The target is an acylphosphatase from the Bacteroidota/Chlorobiota group.

Target sequence: MKKNNMMREWVTRHIIVRGRVQGVGFRVFVRDVAVAFDIRGWVKNNPDGSLELVAHGIKENFQSFVEQIEIGPPSSRVDQVEVQTSEIDTSDSMFRIIA

Starting antibody Fv, with heavy (HC) and light (LC) chains each numbered sequentially: VH: QVQLQESGAELVRPGASVKLSCKASGYNIIKYIINWVKQRPGQGLEWIGNILPVIDIANYNQKFKDKATLTVDKSSNTAYIQLSSPTSEDSAVYYCTRLTSKGDYWGQGTTLTVSA VL: DIQLTQSPALMSASPGEKVTMTCSASSSVGKMYWYQQKPRSSPKPWIYLTSNLASGVPARFSGSGSGTSYSLTISSMEAEDAATYYCQQRSGFPFTFGGGTKLELK

Predicted structure:
């Protein structure tokens, strides 16, 4: 059985996206990109108009994931992306949209 | 070392479809967004569109949606732009770029000339 | 579409002079990117995220701004700074560039 000696570094990030980021298909865009990069976690719209994510995945894929988020879907305007370290429950194997 | 190497200059007649290439080295092109930019002499820079290979989506500037087709070949690590029905207005330098929040990578540009 | 208007379109400066050029957006953007381009060369990344200098850019350059108003400043003009400078926004599709400011050595 192959063992964790080849383990890649997993990271967890808490991300806030500001701008015109609600009502523009952004949560679906984030989920689609996250699935493609094997990123686990969730995304939601906040009452203040921002988009909030917790994202958990292999470190090598996070740079590309964040670059996609910084661009966003065509109808969006991304003004700021705040990225912080975070803890996440690793029992979640999916990326979900939560209200 | 990330590099984008574009194909050589092209001379075509009006109406003859043309495909320009952009080979990435130093990274896997599938994982990142590739943008295309047009520059006509004396006209500044225009964004044509981009391609997100990981989810197989291309986004086009409305001005170019019926002119340009963006693709990526995973096996050759190469992006392409195909220009349909070229006219003299399509004579320009075409750049492929990887735009990042911490700096960009630009190809050297491909000069396309559409002769009358 | 977000239109970027650069001013002035053309300017001259003597060595040692302070140079300021502007880029105005038709609607609010979060960040601005700047490029330097010399004749027969590709655009070179110059300033990213409004105020960060790209690799190899001399410290005499700076960028600032927010919302709809952005600027690029050279604290002391050098002969090698003569070029065309373009601003770019990536906040909304289509991405757009300004028309450029051509800076000439006087």
């Amino acid at each position: 059985m192959k063992k964790n000696n080849m383990m890649r570094e997993w990271v967890t990030r808490h991300i806030i996206v500001r701008g015109r980021v609600q009502g523009v298909g952004f949560r679906v865009f984030v989920r689609d990109v996250a699935v493609a990069f094997d990123i686990r976690g969730w995304v939601k719209n906040n009452p203040d108009g921002s988009l909030e994510l917790v994202a958990h995945g292999i470190k090598e894929n996070f740079q590309s994931f964040v670059e996609q988020i910084e661009i966003g879907p065509p109808s969006s305007r991304v003004d700021q992306v705040e990225v912080q370290t975070s803890e996440i429950d690793t029992s979640d194997s999916m990326f979900r949209i939560i209200a | 070392q990330v590099q984008l190497q574009e194909s050589g200059a092209e001379l075509v007649r009006p109406g003859a479809s043309v495909k320009l290439s952009c080979k990435a080295s130093g990274y896997n092109i599938i994982k990142y967004i590739i943008n295309w930019v047009k520059q006509r002499p004396g006209q500044g820079l225009e964004w044509i569109g981009n391609i997100l290979p990981v989810i197989d989506i291309a986004n086009y500037n409305q001005k170019f949606k019926d002119k340009a087709t963006l693709t990526v070949d995973k096996s050759s690590n190469t992006a392409y732009i195909q220009l349909s029905s070229p006219t003299s207005e399509d004579s320009a330098v075409y750049y492929c770029t990887r735009l990042t929040s911490k700096g960009d990578y630009w190809g050297q540009g491909t000069t396309l000339t559409v002769s009358a | 579409d977000i239109q970027l208007t650069q001013s002035p379109a053309l300017m001259s400066a003597s060595p040692g002079e302070k140079v300021t050029m502007t880029c105005s957006a038709s609607s609010s953007v979060g960040k601005m990117y700047w490029y330097q381009q010399k004749p027969r060369s590709s655009p070179k990344p110059w300033i990213y995220l409004t105020s960060n200098l790209a690799s190899g850019v001399p410290a005499r350059f700076s960028g600032s701004g927010s919302g709809t108003s952005y600027s690029l400043t050279i604290s002391s003009m050098e002969a090698e700074d003569a070029a065309t400078y373009y601003c770019q926004q990536r906040s909304g599709f289509p991405f757009t560039f300004g028309g450029g400011t051509k800076l000439e050595l006087k």

All structures and binding effects described here are computed, and none is measured.

The first variant is HC L52I/LC S91E. HC Leu52 rests on target Phe29, while LC Ser91 touches target Arg77 and shares a backbone hydrogen bond with Val78. Binding is predicted to be far weaker than for the starting design, which remains the parent. No reliable binding geometry emerges, so the cause is unresolved.

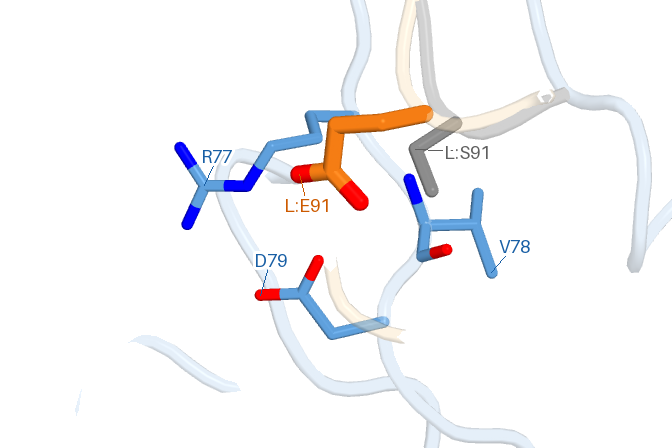
LC S91E overlaid on the parent's pose near target Arg77, Val78 and Asp79, with the old side chain gray, the new one orange and target residues blue. Here and below, any dashes link polar atoms that lie close in one sampled model; only those that persist from model to model count as bonds in the text.

HC T100K/LC F93Y replaces a threonine lying against target Glu67 and a phenylalanine covering target Ile71 and Pro74. Modelled binding rises sharply, and this variant becomes the parent. Lys100 only grazes target Gln63 and Glu67, Tyr93 keeps both nonpolar contacts, and LC Lys31 gains a hydrogen bond to the target Val78 backbone. A positive charge near Glu67 may help, but the two effects are not separated.

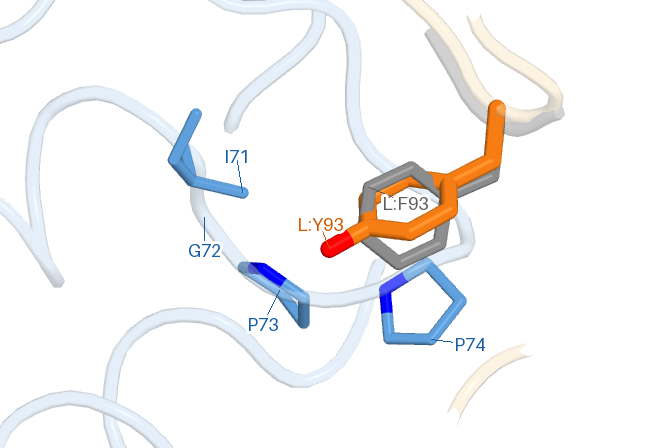
LC F93Y with target Ile71, Gly72, Pro73 and Pro74.

In HC S101A/LC G30A, the original serine hydrogen-bonds to target Glu70, and the glycine backbone to target Asp79. The variant is expected to bind less avidly than the parent, which is kept. Ala101 scarcely reaches Glu70, Ala30 merely rests on Asp79, and LC Lys31 and Ser91 lose their hydrogen bonds to target Val78. The added methyl at LC 30 may disturb the fit against this strand.

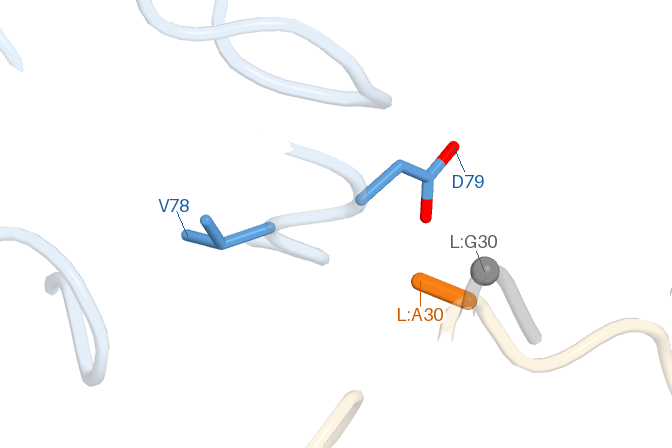
LC G30A with target Val78 and Asp79.

HC Y32F/I55M alters a tyrosine that contacts target Gln63, Ser64 and Glu67, hydrogen-bonding to Ser64, and an isoleucine set against target Phe29, Asp32 and Val33. With these substitutions, the target is predicted to be engaged far worse, and neither is retained. The complex cannot be modelled with confidence. Phenylalanine lacks the hydroxyl and methionine is longer and more flexible, but either role is conjecture.

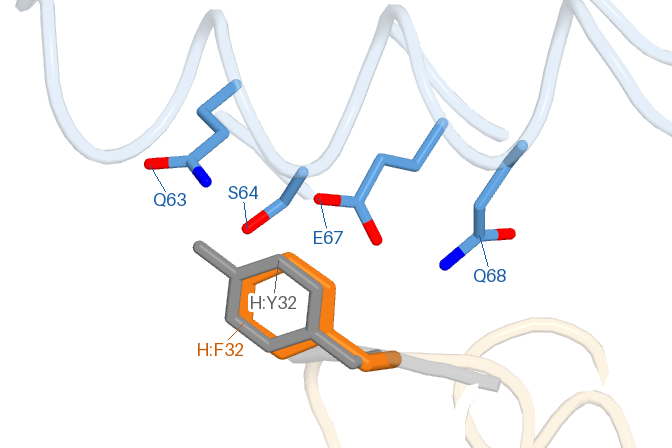
HC Y32F with target Gln63, Ser64, Glu67 and Gln68.

LC S91V/Y93Q changes the serine paired with the target Val78 backbone and the tyrosine over target Ile71 and Pro74. The predicted outcome is a loss of engagement, so the parent stands. Val91 touches target Arg77 without the backbone bond, and Gln93 reaches only Pro74. Branching at 91 may hinder the pairing, and glutamine probably covers the nonpolar patch less well than a ring.

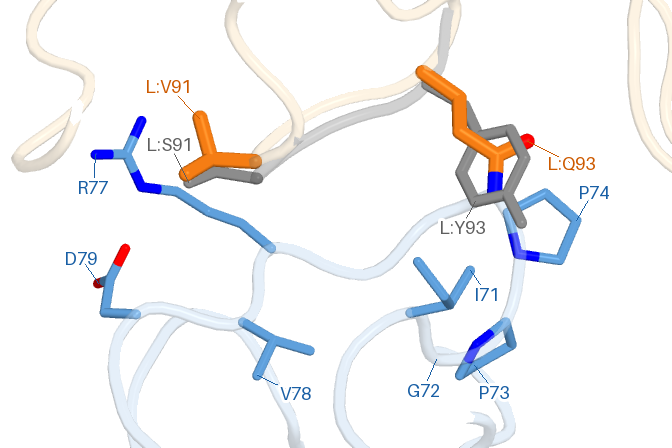
LC S91V/Y93Q with target Ile71 to Pro74 and Arg77 to Asp79.

HC Y32S/I55L returns to the tyrosine beside target Gln63, Ser64 and Glu67 and the isoleucine on target Phe29, Asp32 and Val33. This variant is predicted to bind more tightly than the parent and replaces it. Leu55 keeps the same partners, while Ser32 only brushes target Gln68. HC Lys31 gains a salt bridge with target Glu60 and a backbone hydrogen bond to Ser64. Removing the ring may let this loop settle against the helix, although Leu55 could also contribute.

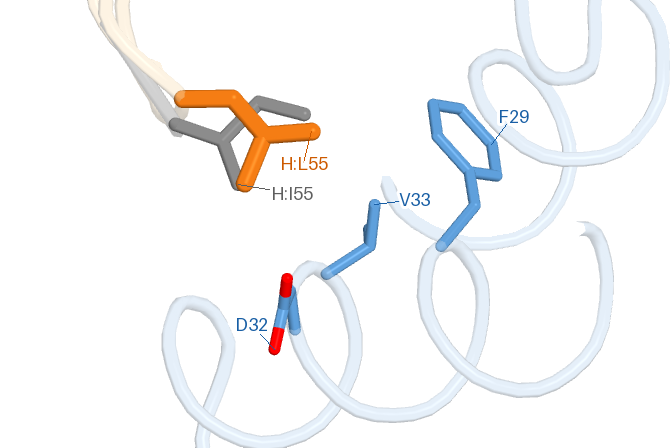
HC I55L with target Phe29, Asp32 and Val33.

In HC V54T/LC S91T, the valine being replaced contacts target Ala36 and Phe37, and the serine hydrogen-bonds to the target Val78 backbone. Computed binding drops, and the parent is unchanged. Thr54 keeps only Phe37, Thr91 rests on target Arg77 and Asp79 without bonding to Val78, and HC Lys31 loses its salt bridge. Like valine, threonine at 91 branches close to the backbone and may obstruct pairing.

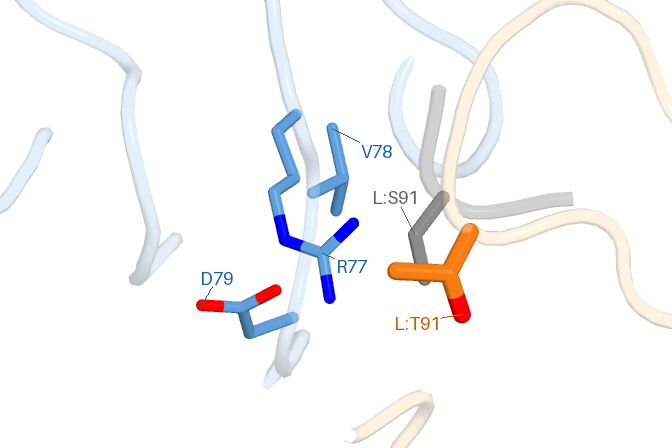
LC S91T with target Arg77, Val78 and Asp79.

HC S101K/LC S91Y replaces two serines, hydrogen-bonded to target Glu70 and the target Val78 backbone, respectively. The variant is predicted to bind far less avidly than the parent and is discarded. It has no dependable modelled pose. Lysine would seem to complement Glu70, but a bulky tyrosine may not fit beside the strand, consistent with the earlier substitutions at LC 91.

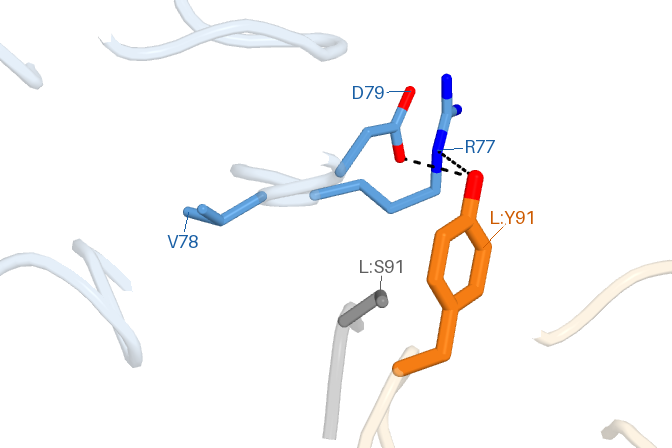
LC S91Y with target Arg77, Val78 and Asp79.

HC N59W/K100Y changes an asparagine at the fringe of target Pro74 and a lysine that, in the current parent, forms a salt bridge with target Glu67. Modelled engagement is worse, and the parent is retained. Trp59 reaches target Phe29 and Pro74, while Tyr100 lies against Glu67. The added aromatic contact may not compensate for the lost charge pair.

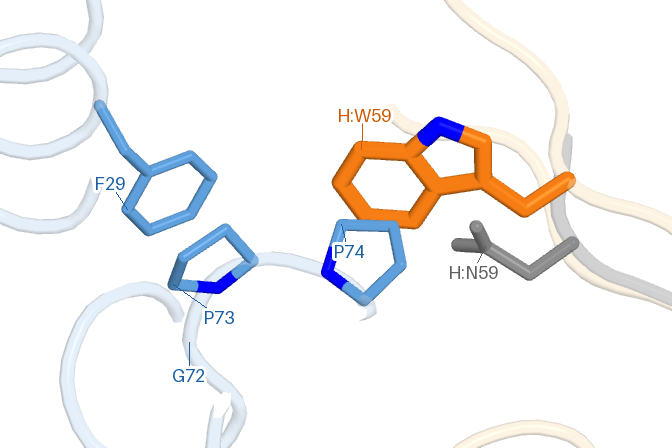
HC N59W with target Phe29, Gly72, Pro73 and Pro74.

LC Y93F/F95L alters two rings that contact target Ile71, with Tyr93 also covering Pro74. The result is a large predicted loss, and the variant is set aside. No credible pose is obtained. Because the starting design docks with Phe93, suspicion falls more on the smaller Leu95, although it is not tested alone.

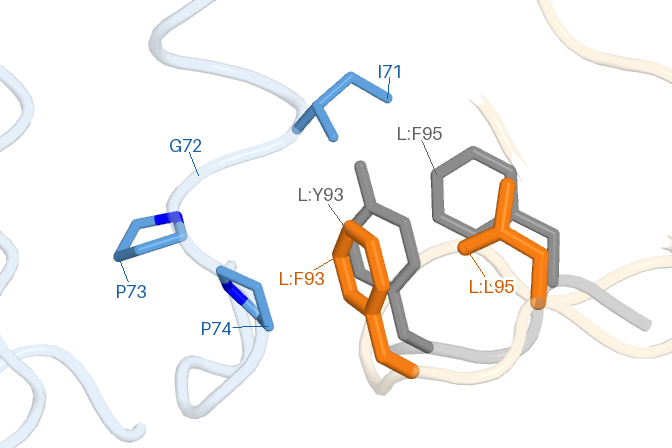
LC Y93F/F95L with target Ile71, Gly72, Pro73 and Pro74.

HC L52T/V54T replaces the leucine on target Phe29 and Gln68 and the valine on target Ala36 and Phe37. Predicted binding is much looser than for the parent, which stays. Thr54 retains both partners, but Thr52 loses Phe29 and hardly meets Gln68. Shortening residue 52 and bringing hydroxyls to a largely hydrophobic surface are both plausible costs.

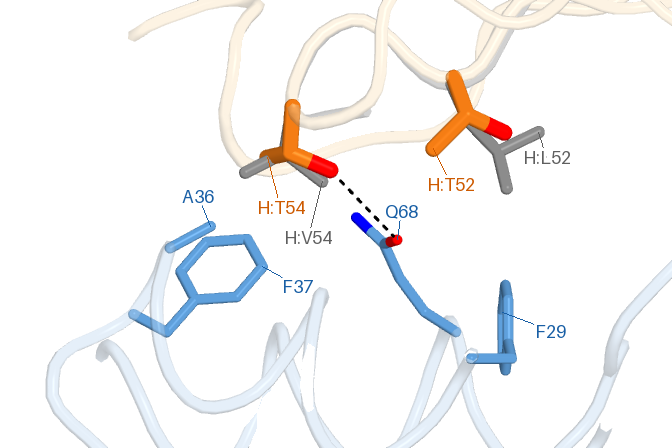
HC L52T/V54T with target Phe29, Ala36, Phe37 and Gln68.

HC V54L/LC F95N changes the valine against target Ala36 and Phe37 and the phenylalanine against target Ile71. Predicted binding falls steeply, and neither substitution is kept. The modelled arrangement is too uncertain to assign contacts. Leucine may crowd the helix, and a small, polar asparagine is probably a poor partner for Ile71.

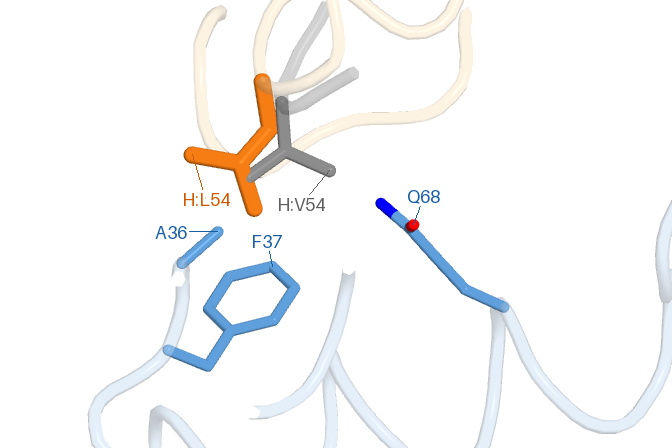
HC V54L with target Ala36, Phe37 and Gln68.

In HC K31H/I33L, the original lysine touches target Phe37, pairs with Glu60 and hydrogen-bonds to Asn61 and Ser64, while the isoleucine contacts target Gln68 and Ile71. The variant is expected to bind far less avidly than the parent and is dropped. His31 keeps only the backbone bond to Ser64, Leu33 keeps only Ile71, and HC Leu52 and Leu55 both lose target Phe29. Histidine, shorter and mostly neutral, probably cannot sustain the lysine's network, and altered packing at 33 may add to the loss.

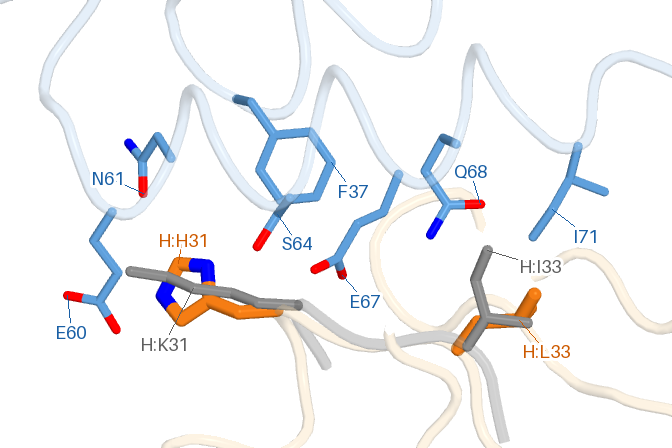
HC K31H/I33L with target Phe37, Glu60, Asn61, Ser64, Glu67, Gln68 and Ile71.

HC L52V/V54L swaps the leucine on target Phe29 and Gln68 with the valine on target Ala36 and Phe37. Predicted engagement is far worse, so the parent carries on. No well-defined complex results. Since overall composition is unchanged, side-chain shape at each position appears to matter beyond hydrophobicity.

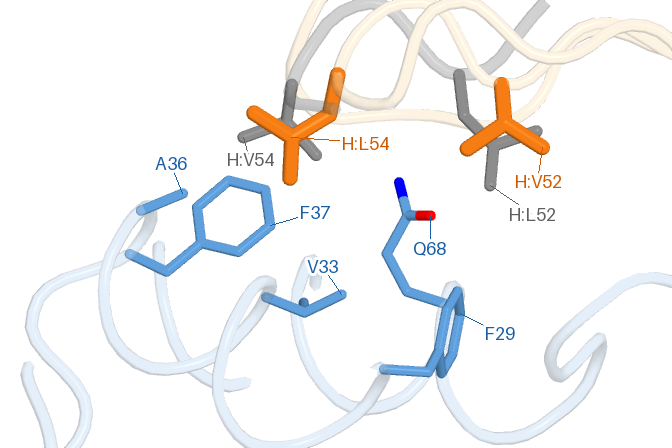
HC L52V/V54L with target Phe29, Val33, Ala36, Phe37 and Gln68.

HC K31R/S101E replaces the lysine contacting target Phe37, Glu60, Asn61 and Ser64 and the serine bonded to target Glu70. The computed outcome is an improvement, and this variant becomes the parent. Arg31 gives up Phe37 but keeps the Glu60 salt bridge and hydrogen-bonds to Asn61, Ser64 and the Glu60 backbone. HC Val54 trades target Ala36 for Gln68, and LC Lys31 moves from target Val78 to Asp79. Glu101 sits against the like-charged Glu70, which does not explain a gain. Arginine's multiple hydrogen-bond donors are the likelier source, though this remains an inference.

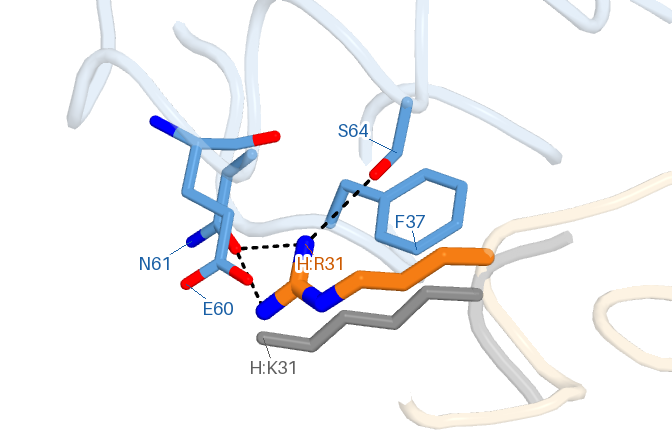
HC K31R with target Phe37, Glu60, Asn61 and Ser64.

HC L99T/LC F95L alters a leucine in marginal contact with target Glu67 and the phenylalanine on target Ile71. Modelled binding is far weaker, and the parent is kept. Thr99 remains peripheral, and Leu95 nearly loses Ile71. HC Lys100 regains a salt bridge with Glu67, but HC Arg31 loses packing on target Glu60 and Ser64 and its hydrogen bond to Ser64. Every variant lacking Phe95 fares much worse, suggesting that this ring helps seat the Fv.

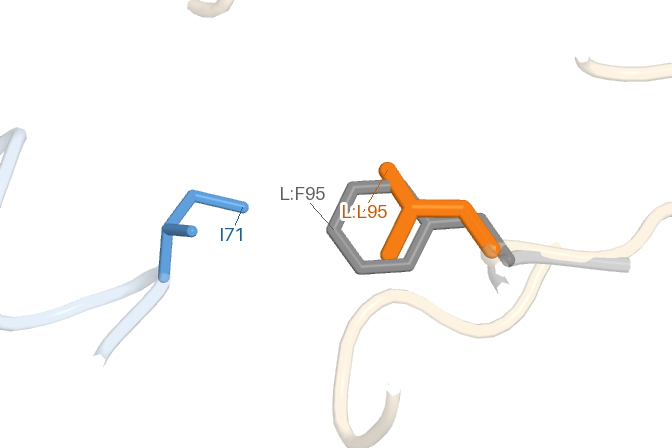
LC F95L with target Ile71.

The best design carries HC K31R/Y32S/I55L/T100K/S101E and LC F93Y. Its interface is modelled with confidence, and it is predicted to bind far better than the starting Fv.

Final sequence: VH: QVQLQESGAELVRPGASVKLSCKASGYNIIRSIINWVKQRPGQGLEWIGNILPVLDIANYNQKFKDKATLTVDKSSNTAYIQLSSPTSEDSAVYYCTRLKEKGDYWGQGTTLTVSA VL: DIQLTQSPALMSASPGEKVTMTCSASSSVGKMYWYQQKPRSSPKPWIYLTSNLASGVPARFSGSGSGTSYSLTISSMEAEDAATYYCQQRSGYPFTFGGGTKLELK

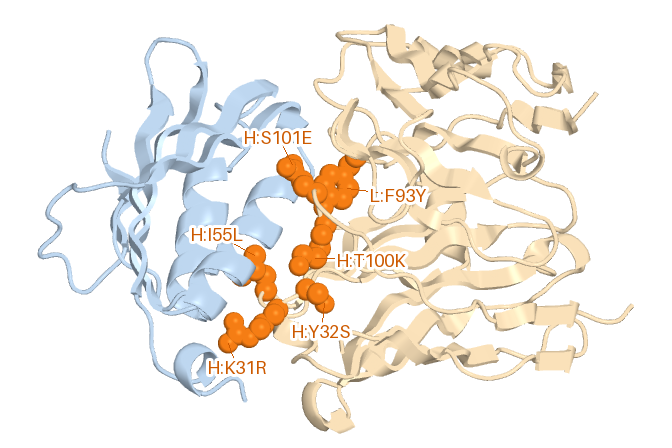
The final complex, with the target pale blue, the binder pale orange and side chains that differ from the start as orange spheres.

The predictions favor a binder that combines fitted hydrophobic contacts with positive charge and backbone pairing. The target helix bearing Phe29, Val33 and Phe37 suits aliphatic side chains, specifically HC Leu52, Val54 and Leu55. Target Ile71 and Pro74 are best covered by the aromatic LC Tyr93 and Phe95, with HC Ile33 alongside. Target Glu60 and Glu67 favor long cationic partners: HC Arg31 for the former, and HC Arg98 with Lys100 nearby for the latter. A small serine is accommodated at HC 32, and glutamate at HC 101 is tolerated without being shown to help. The strand at target Val78 and Asp79 favors LC Ser91 and Gly30, small residues that permit backbone hydrogen bonds.

The predictions disfavor larger or branched residues at LC 91, loss of the rings at LC 93 or 95, polar or reshaped side chains at HC 52 and 54, and loss of positive charge at HC 31 or 100. Because all substitutions are made in pairs, each single-position preference is an inference.